# Mutating an antibody Fv against a Flavobacteriaceae peptidyl-prolyl cis-trans isomerase

The target is a peptidyl-prolyl cis-trans isomerase from Flavobacteriaceae: MKKPIVLASLFLMGCGQATFHADWLQEKAPEVYQTRFETSKGDFELEITRDLSPNAADHFYQQVKHHFYDNTLFYRVVPNFVVQFGHMDSTKTINTWDRFKVKDEIVKASNVKGALSYARAGVDSRGNHLFINLKDNKRLDTIYYNKVRGFPAFGKVMKGMEVVEKLYSGYSNETMKIYDSLAVNRKEFLKKFPKLDAIKKAYIIKQK

Starting Fv (chains numbered sequentially; H: marks heavy-chain and L: light-chain residues, while target residues have no prefix): VH: QITLKESGPTLVKPTQTLTLTCTVSGFSLKSHEIHWIRQPPGKALEWLGVIFIKEDYDYNAAFMSRLTITKDNSKNQVVLTMNNMDPVDTATYYCARIDIINPEDHYWGQGTLVTVSS VL: DIQMTQSPSSLSASVGDRVTITCKASQDISDLLAWYQQKPGKAPKLLIYDAEERVTGVPDRFSGSGYGTDFTFTISSLQPEDIATYFCQQEAGEHLTFGQGTKLEIK

The predicted pose of the binder on its target:
Amino acid sequence: MKKPIVLASLFLMGCGQATFHADWLQEKAPEVYQTRFETSKGDFELEITRDLSPNAADHFYQQVKHHFYDNTLFYRVVPNFVVQFGHMDSTKTINTWDRFKVKDEIVKASNVKGALSYARAGVDSRGNHLFINLKDNKRLDTIYYNKVRGFPAFGKVMKGMEVVEKLYSGYSNETMKIYDSLAVNRKEFLKKFPKLDAIKKAYIIKQK
Amino acid sequence: QITLKESGPTLVKPTQTLTLTCTVSGFSLKSHEIHWIRQPPGKALEWLGVIFIKEDYDYNAAFMSRLTITKDNSKNQVVLTMNNMDPVDTATYYCARIDIINPEDHYWGQGTLVTVSS
Amino acid sequence: DIQMTQSPSSLSASVGDRVTITCKASQDISDLLAWYQQKPGKAPKLLIYDAEERVTGVPDRFSGSGYGTDFTFTISSLQPEDIATYFCQQEAGEHLTFGQGTKLEIK
């Protein structure tokens, strides 16, 4: 009756540290939920609709609920295209999220301005990185990229799009030159890109 | 200043292997995929293939039996190898940073003419 | 692969003329169609993507239209520096394919 697996996990990870728990991956999102992102430029809110992309919506729910986005960067902001976020800046067990990918889903909603989607590489590679569309990017609904068609939108900015639009974009793609270092040495990364904005806190504010 | 530059032989004999090197500057191969495209004289451009950020690739089926694309991120180089060259393979060869996700993000090398003749 | 058929193959026009080039896809590509300019001895330059969206900095005399299989590229008032080959490209298929090009010359 007791949960010895939970106790064993806490024991193995040592005292006083947050731990990843594999049973978080079984948590299902509500049909609709809302999140607040408190950022260095103010607050914005996302509304997620599970039916648009159940696998992505469940994964995002788990990540928000368990503080994955807290103290992370908007590491790539490309003017008139997208804002990307969702990296980890630690090499410890917090980075274990990157090992758990989301199975591909079909596009049911368009990548219009304000829409939220997971970024990806090839097949079944959606995981930690997301983008918010800064304009209508409808080509992302139907393009064939790296053996998969489209980027499924599953949420939208419902409040604070003006905050998203104020996120510093002066570096554009330049941050990607040394992106590898972000996971290992955030301090060195920020010395080169000091104006990048951050997510202070992300949490669920409403669910149905 | 984003640049791509193709280098390698300009004359190849039939049956020989062509090796072309694309040297990039102003961006990282760890963050952008590279395409190889060729243009026979007076003819349409032909897409040869792409190498993605994580070194997975996709090749045009017409060339896949004799085409290899590899890269070395530390040297900023992408290498095209094409076996068993034939006079019909005479073309200008380009490497390009083509971003089909963000289409304004588009950069081509100047190209290199490769002539295949005895 | 999606075949792109472009017409005309060559065109001669005067400065100030309106120039029209067409491109037909072998299957529905929605609006995933780009137009390129290639000047002699130079690499291709992207002018228009998504059938009608001008790349930043491209003069507004260049325009595109179309959806599905039939696409049109227009130069509203031809300039001397517009001497080039123009070609379309689709981005809807698994592999990129290009039209054969239209060589544009000034009379």

Each mutation's effect is inferred from a computed assessment of the interface, so structures and outcomes alike are predictions, not measurements.

## Trial 1

Problem: How does H:D56T + H:I101F, in CDR-H2 and CDR-H3, compare with the starting design?

Solution: It ranks worse. H:Thr56 only grazes Asn146, to which the aspartate hydrogen-bonds, and the backbone bond between H:Tyr57 and Lys147 disappears. H:Phe101 meets the same hydrophobic residues as isoleucine: Phe81, Leu140, Tyr145 and Phe151. Either lost polar contacts or added bulk could be responsible.

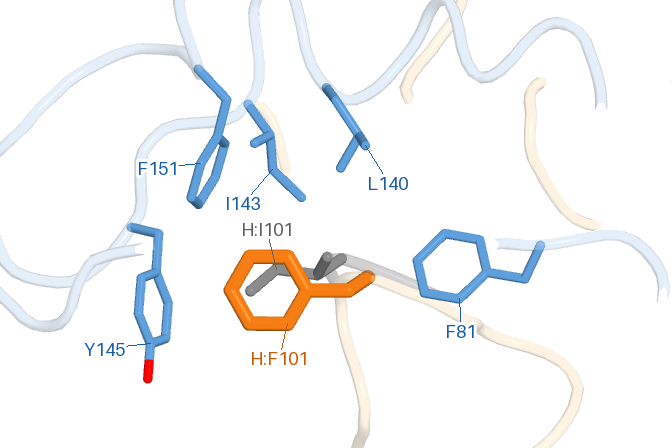
H:I101F, with the old side chain gray, the new one orange, and target residues Phe81, Leu140, Ile143, Tyr145 and Phe151 blue. These views use one predicted model apiece and draw its polar contacts as dashes; the text goes by what most predictions agree on, which may be fewer bonds.

## Trial 2

Problem: What follows from enlarging a CDR-L3 side chain with L:A92L?

Solution: The mutation is predicted to be deleterious. The backbone hydrogen bond from L:Ala92 to Arg149 gives way to one with Tyr144, against which the leucine rests. Meanwhile H:Glu33 and H:Phe52 lose their packing against Tyr145, suggesting that the new light-chain contacts come at the heavy chain's expense.

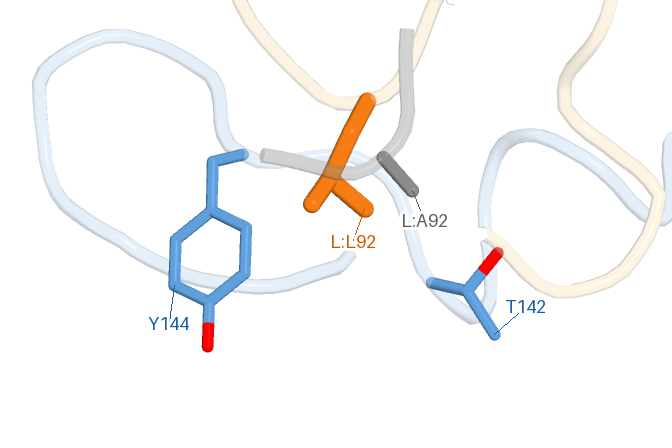
L:A92L beside target residues Thr142 and Tyr144.

## Trial 3

Problem: H:F52M trades an aromatic ring in CDR-H2 for a flexible chain. How does it rank?

Solution: Far worse than the running best. H:Phe52 lies against Tyr145 and Asn146, whereas methionine merely brushes Asn146. The H:Asp56 hydrogen bond to Asn146 also goes. A broad, rigid ring probably supports this patch in a way methionine cannot.

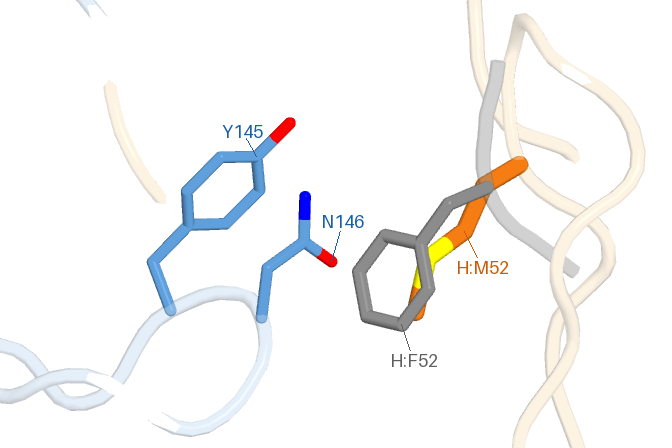
H:F52M with target residues Tyr145 and Asn146.

## Trial 4

Problem: What is the effect of H:E33V + H:D56E, in CDR-H1 and CDR-H2?

Solution: The pair ranks worse. H:Val33 still touches Tyr145 but cannot make glutamate's hydrogen bond to it. The longer H:Glu56 retains the bond to Asn146, although neighbouring H:Tyr57 loses its backbone bond to Lys147. Both losses may matter, and neither mutation can be singled out.

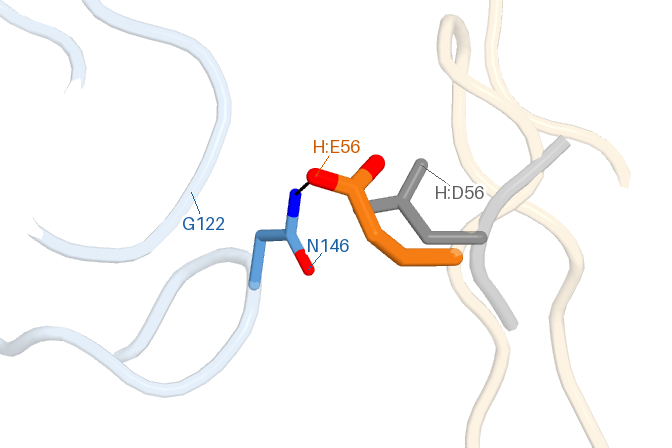
H:D56E near target residues Gly122 and Asn146.

## Trial 5

Problem: How does an aromatic residue fare in CDR-H1, with H:E33F alone?

Solution: It is predicted to be strongly deleterious. H:Glu33 contacts and hydrogen-bonds to Tyr145, but the variant cannot be reliably placed on the target, so its contacts are unknown. Phenylalanine adds bulk and removes the hydrogen-bond acceptor, either of which could hurt.

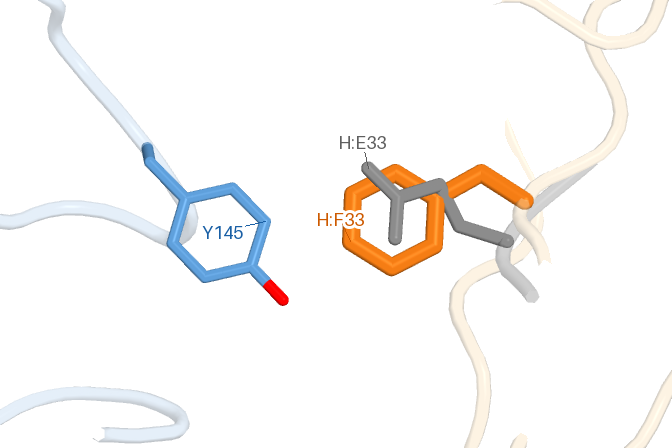
H:E33F and the target's Tyr145.

## Trial 6

Problem: What happens with H:H32F + H:D105R, in CDR-H1 and CDR-H3?

Solution: The design ranks far worse, and its position on the target becomes uncertain. In the running best, H:His32 has no consistent target partner and H:Asp105 only skims Asn173, so direct contacts do not explain the result. The substitutions might instead disturb loop shape or local charge.

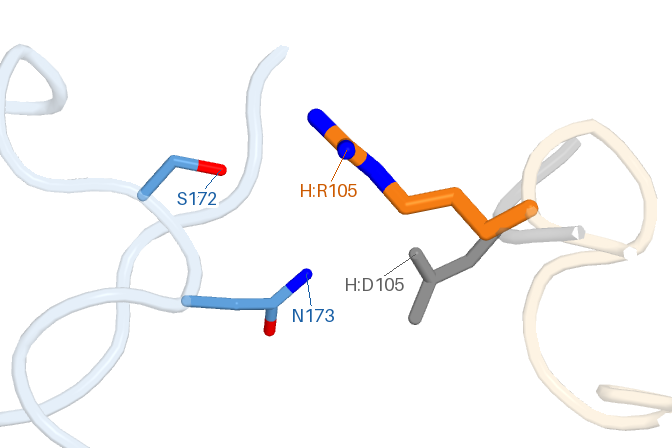
H:D105R with target residues Ser172 and Asn173.

## Trial 7

Problem: H:E33Y + L:D50K replaces acidic residues in CDR-H1 and CDR-L2. What is predicted?

Solution: A strongly deleterious effect, with no dependable binding arrangement. The mutations remove the carboxylates that hydrogen-bond to Tyr145 and form a salt bridge with Arg139, respectively. L:Lys50 might repel Arg139, but the aromatic replacement in trial 5 suggests that H:Tyr33 could also be costly.

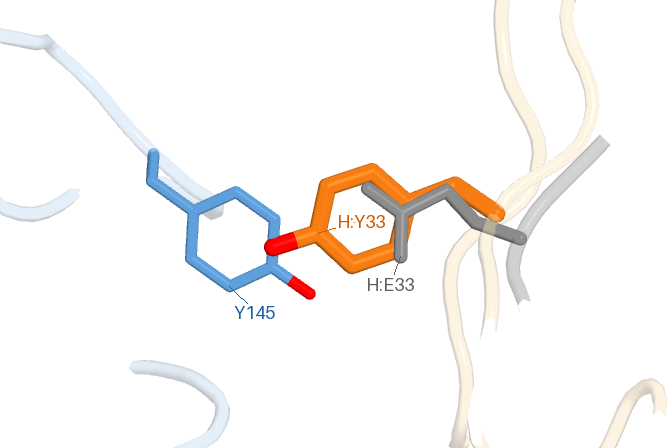
H:E33Y, superimposed on the earlier design's pose, beside the target's Tyr145.

## Trial 8

Problem: What happens when CDR-H2 receives H:F52W + H:K54D?

Solution: The design ranks far better and becomes the running best, carrying both mutations forward. H:Trp52 preserves the contacts with Tyr145 and Asn146 using a larger ring system. Where H:Lys54 has no stable partner, aspartate touches Ala121 and hydrogen-bonds to Asn146.

Nearby, H:Ile53 reaches Ala121, H:Asp56 exchanges its Asn146 bond for contact with Lys147, and H:Asp58 gains a salt bridge to that lysine. Broader engagement of this loop plausibly outweighs some lost light-chain packing, though the credit belongs to the pair.

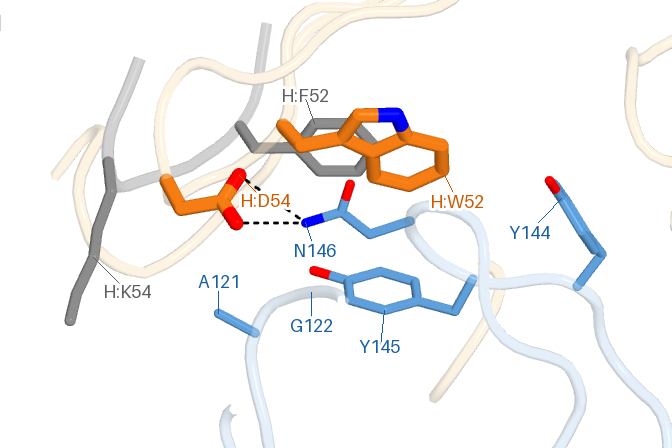
H:F52W + H:K54D with target residues Ala121, Gly122, Tyr144, Tyr145 and Asn146.

## Trial 9

Problem: How does tryptophan fare in CDR-H3, as H:I100W?

Solution: It ranks far worse than the new running best. Like isoleucine, H:Trp100 sits against Ile143 and Tyr145 and makes a backbone hydrogen bond to Arg139. These unchanged contacts leave the drop unexplained, although the larger side chain may be hard to accommodate.

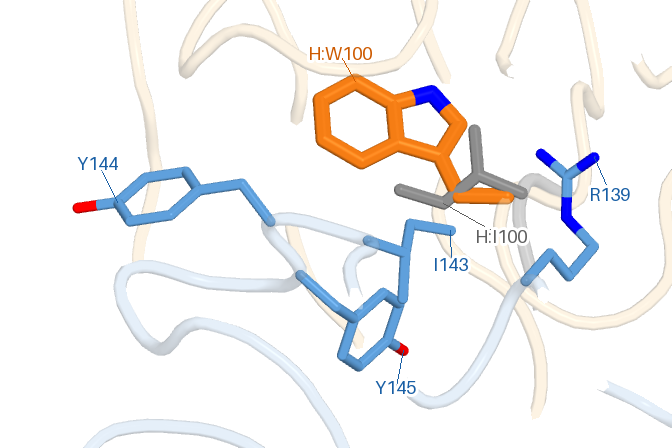
H:I100W among target residues Arg139, Ile143, Tyr144 and Tyr145.

## Trial 10

Problem: What does adding a side chain to CDR-L3 through L:G93L do?

Solution: It is predicted to be strongly deleterious. Leucine settles against Tyr144, which glycine scarcely reaches, and L:Glu94 gains contacts with Asn146 and Lys147. However, L:Ala92 loses its backbone bond to Arg149, and H:Asp56 its packing against Lys147. Glycine may allow a loop shape worth more than the added contacts.

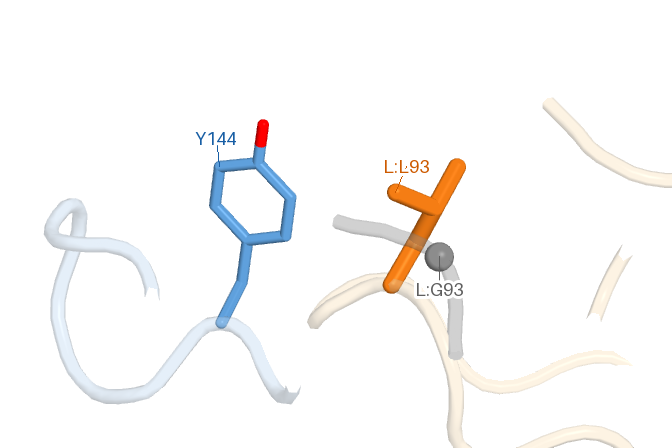
L:G93L next to the target's Tyr144.

## Trial 11

Problem: H:D56I makes a CDR-H2 position hydrophobic. Where does it rank?

Solution: Worse than the running best. H:Asp56 lies against Lys147 and forms a salt bridge with it, while isoleucine makes only glancing contact with Asn146 and Lys147. The H:Tyr57 backbone bond to Lys147 is lost too, as in the threonine and glutamate variants. Aspartate's length and charge together may hold this segment in place.

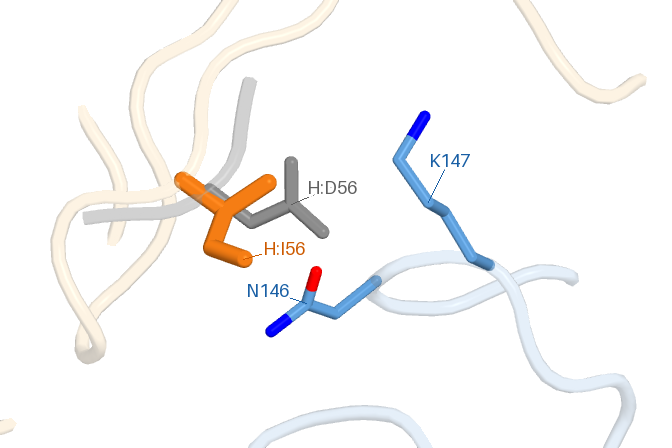
H:D56I with target residues Asn146 and Lys147.

## Trial 12

Problem: What is expected of H:W52Y + L:A92V, in CDR-H2 and CDR-L3?

Solution: This combination ranks far worse and yields no trustworthy model of the complex. In the running best, H:Trp52 contacts Tyr145 and Asn146, and the L:Ala92 backbone bonds to Arg149. A smaller, hydroxyl-bearing ring or a branched valine could upset these contacts, but their effects cannot be separated.

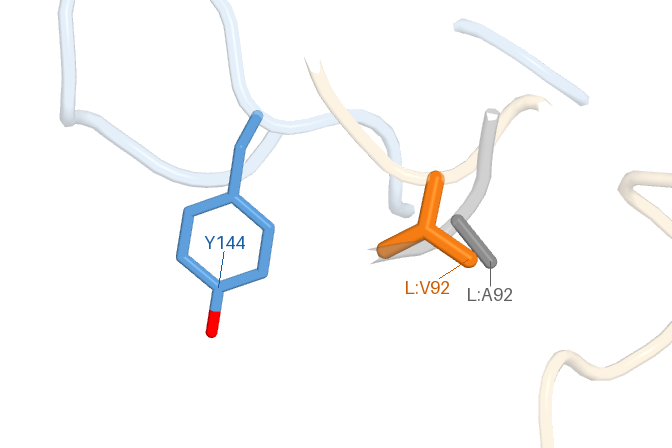
L:A92V and the target's Tyr144.

## Trial 13

Problem: H:I101L moves a side-chain branch in CDR-H3. What is the result?

Solution: It is predicted to be beneficial and joins the running best. H:Leu101 keeps isoleucine's contacts with Leu140, Tyr145 and Phe151 while exchanging Phe81 for Ile143. Since size and hydrophobicity hardly change, leucine's shape probably suits this nonpolar patch better.

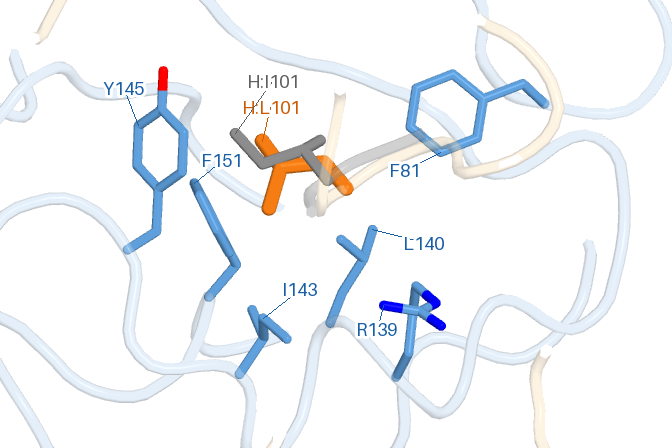
H:I101L amid target residues Phe81, Arg139, Leu140, Ile143, Tyr145 and Phe151.

## Trial 14

Problem: How does a neutral amide fare in CDR-L2, with L:D50Q?

Solution: The variant ranks far worse. Glutamine touches Arg139 but cannot reproduce aspartate's salt bridge. The Fv shifts: H:Trp52 gains contacts with Tyr144 and Lys147, H:Glu33 leaves Tyr145 for the Asn146 backbone, and H:Ser28 parts from Lys177. The charge pair therefore seems to help orient the whole binder.

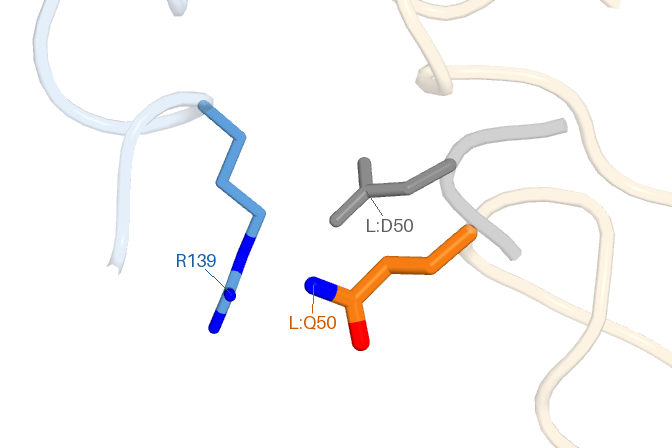
L:D50Q beside the target's Arg139.

## Trial 15

Problem: What does H:S28N do in CDR-H1?

Solution: It is predicted to be roughly neutral, and the running best keeps serine. Asparagine maintains the contact with Lys177 and adds hydrogen bonds to the backbone of Met176 and Lys177. These may simply replace bonds to water, bringing little net gain.

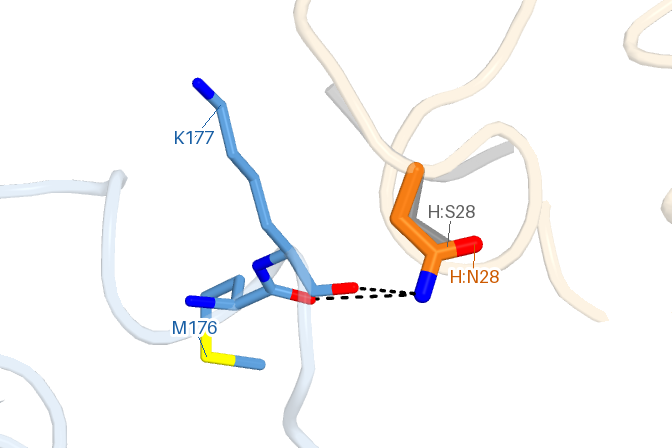
H:S28N with target residues Met176 and Lys177.

## The overall best design

The best design carries H:F52W + H:K54D + H:I101L, ranks far better than the start and has a confidently predicted interface: VH: QITLKESGPTLVKPTQTLTLTCTVSGFSLKSHEIHWIRQPPGKALEWLGVIWIDEDYDYNAAFMSRLTITKDNSKNQVVLTMNNMDPVDTATYYCARIDILNPEDHYWGQGTLVTVSS VL: DIQMTQSPSSLSASVGDRVTITCKASQDISDLLAWYQQKPGKAPKLLIYDAEERVTGVPDRFSGSGYGTDFTFTISSLQPEDIATYFCQQEAGEHLTFGQGTKLEIK

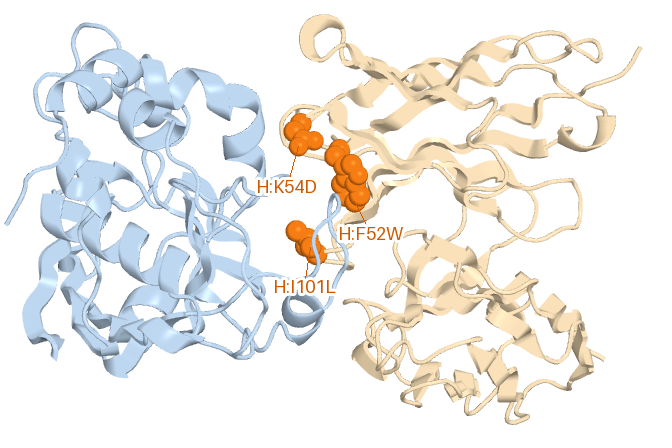
The final complex, with the target pale blue, the binder pale orange and side chains that differ from the start as orange spheres.

## What this target wants from a binder

The predictions favor a hydrophobic centre bordered by acidic residues, mostly engaging the target from Arg139 to Phe151. At the centre, aliphatic H:Ile100 and H:Leu101 meet Ile143 and Tyr145, with the leucine also reaching Leu140 and Phe151. A large aromatic, H:Trp52, covers Tyr145 and Asn146 and is favored together with H:Asp54.

Around them, the preferred design uses H:Glu33 to hydrogen-bond to Tyr145, H:Asp56 and H:Asp58 to pair with Lys147, and L:Asp50 and L:Glu91 to pair with Arg139. H:Asp58 and L:Glu91 are never varied, so their importance rests on modelled contacts alone. Small residues suit L:Ala92 and L:Gly93, while H:Ser28 tolerates asparagine.

The predictions argue against removing the charge of L:Asp50 or H:Asp56, putting methionine in place of H:Trp52, introducing bulky rings at H:Glu33 or H:Ile100, and enlarging the small CDR-L3 residues. Extra contacts alone do not ensure a better rank, especially when they displace existing ones.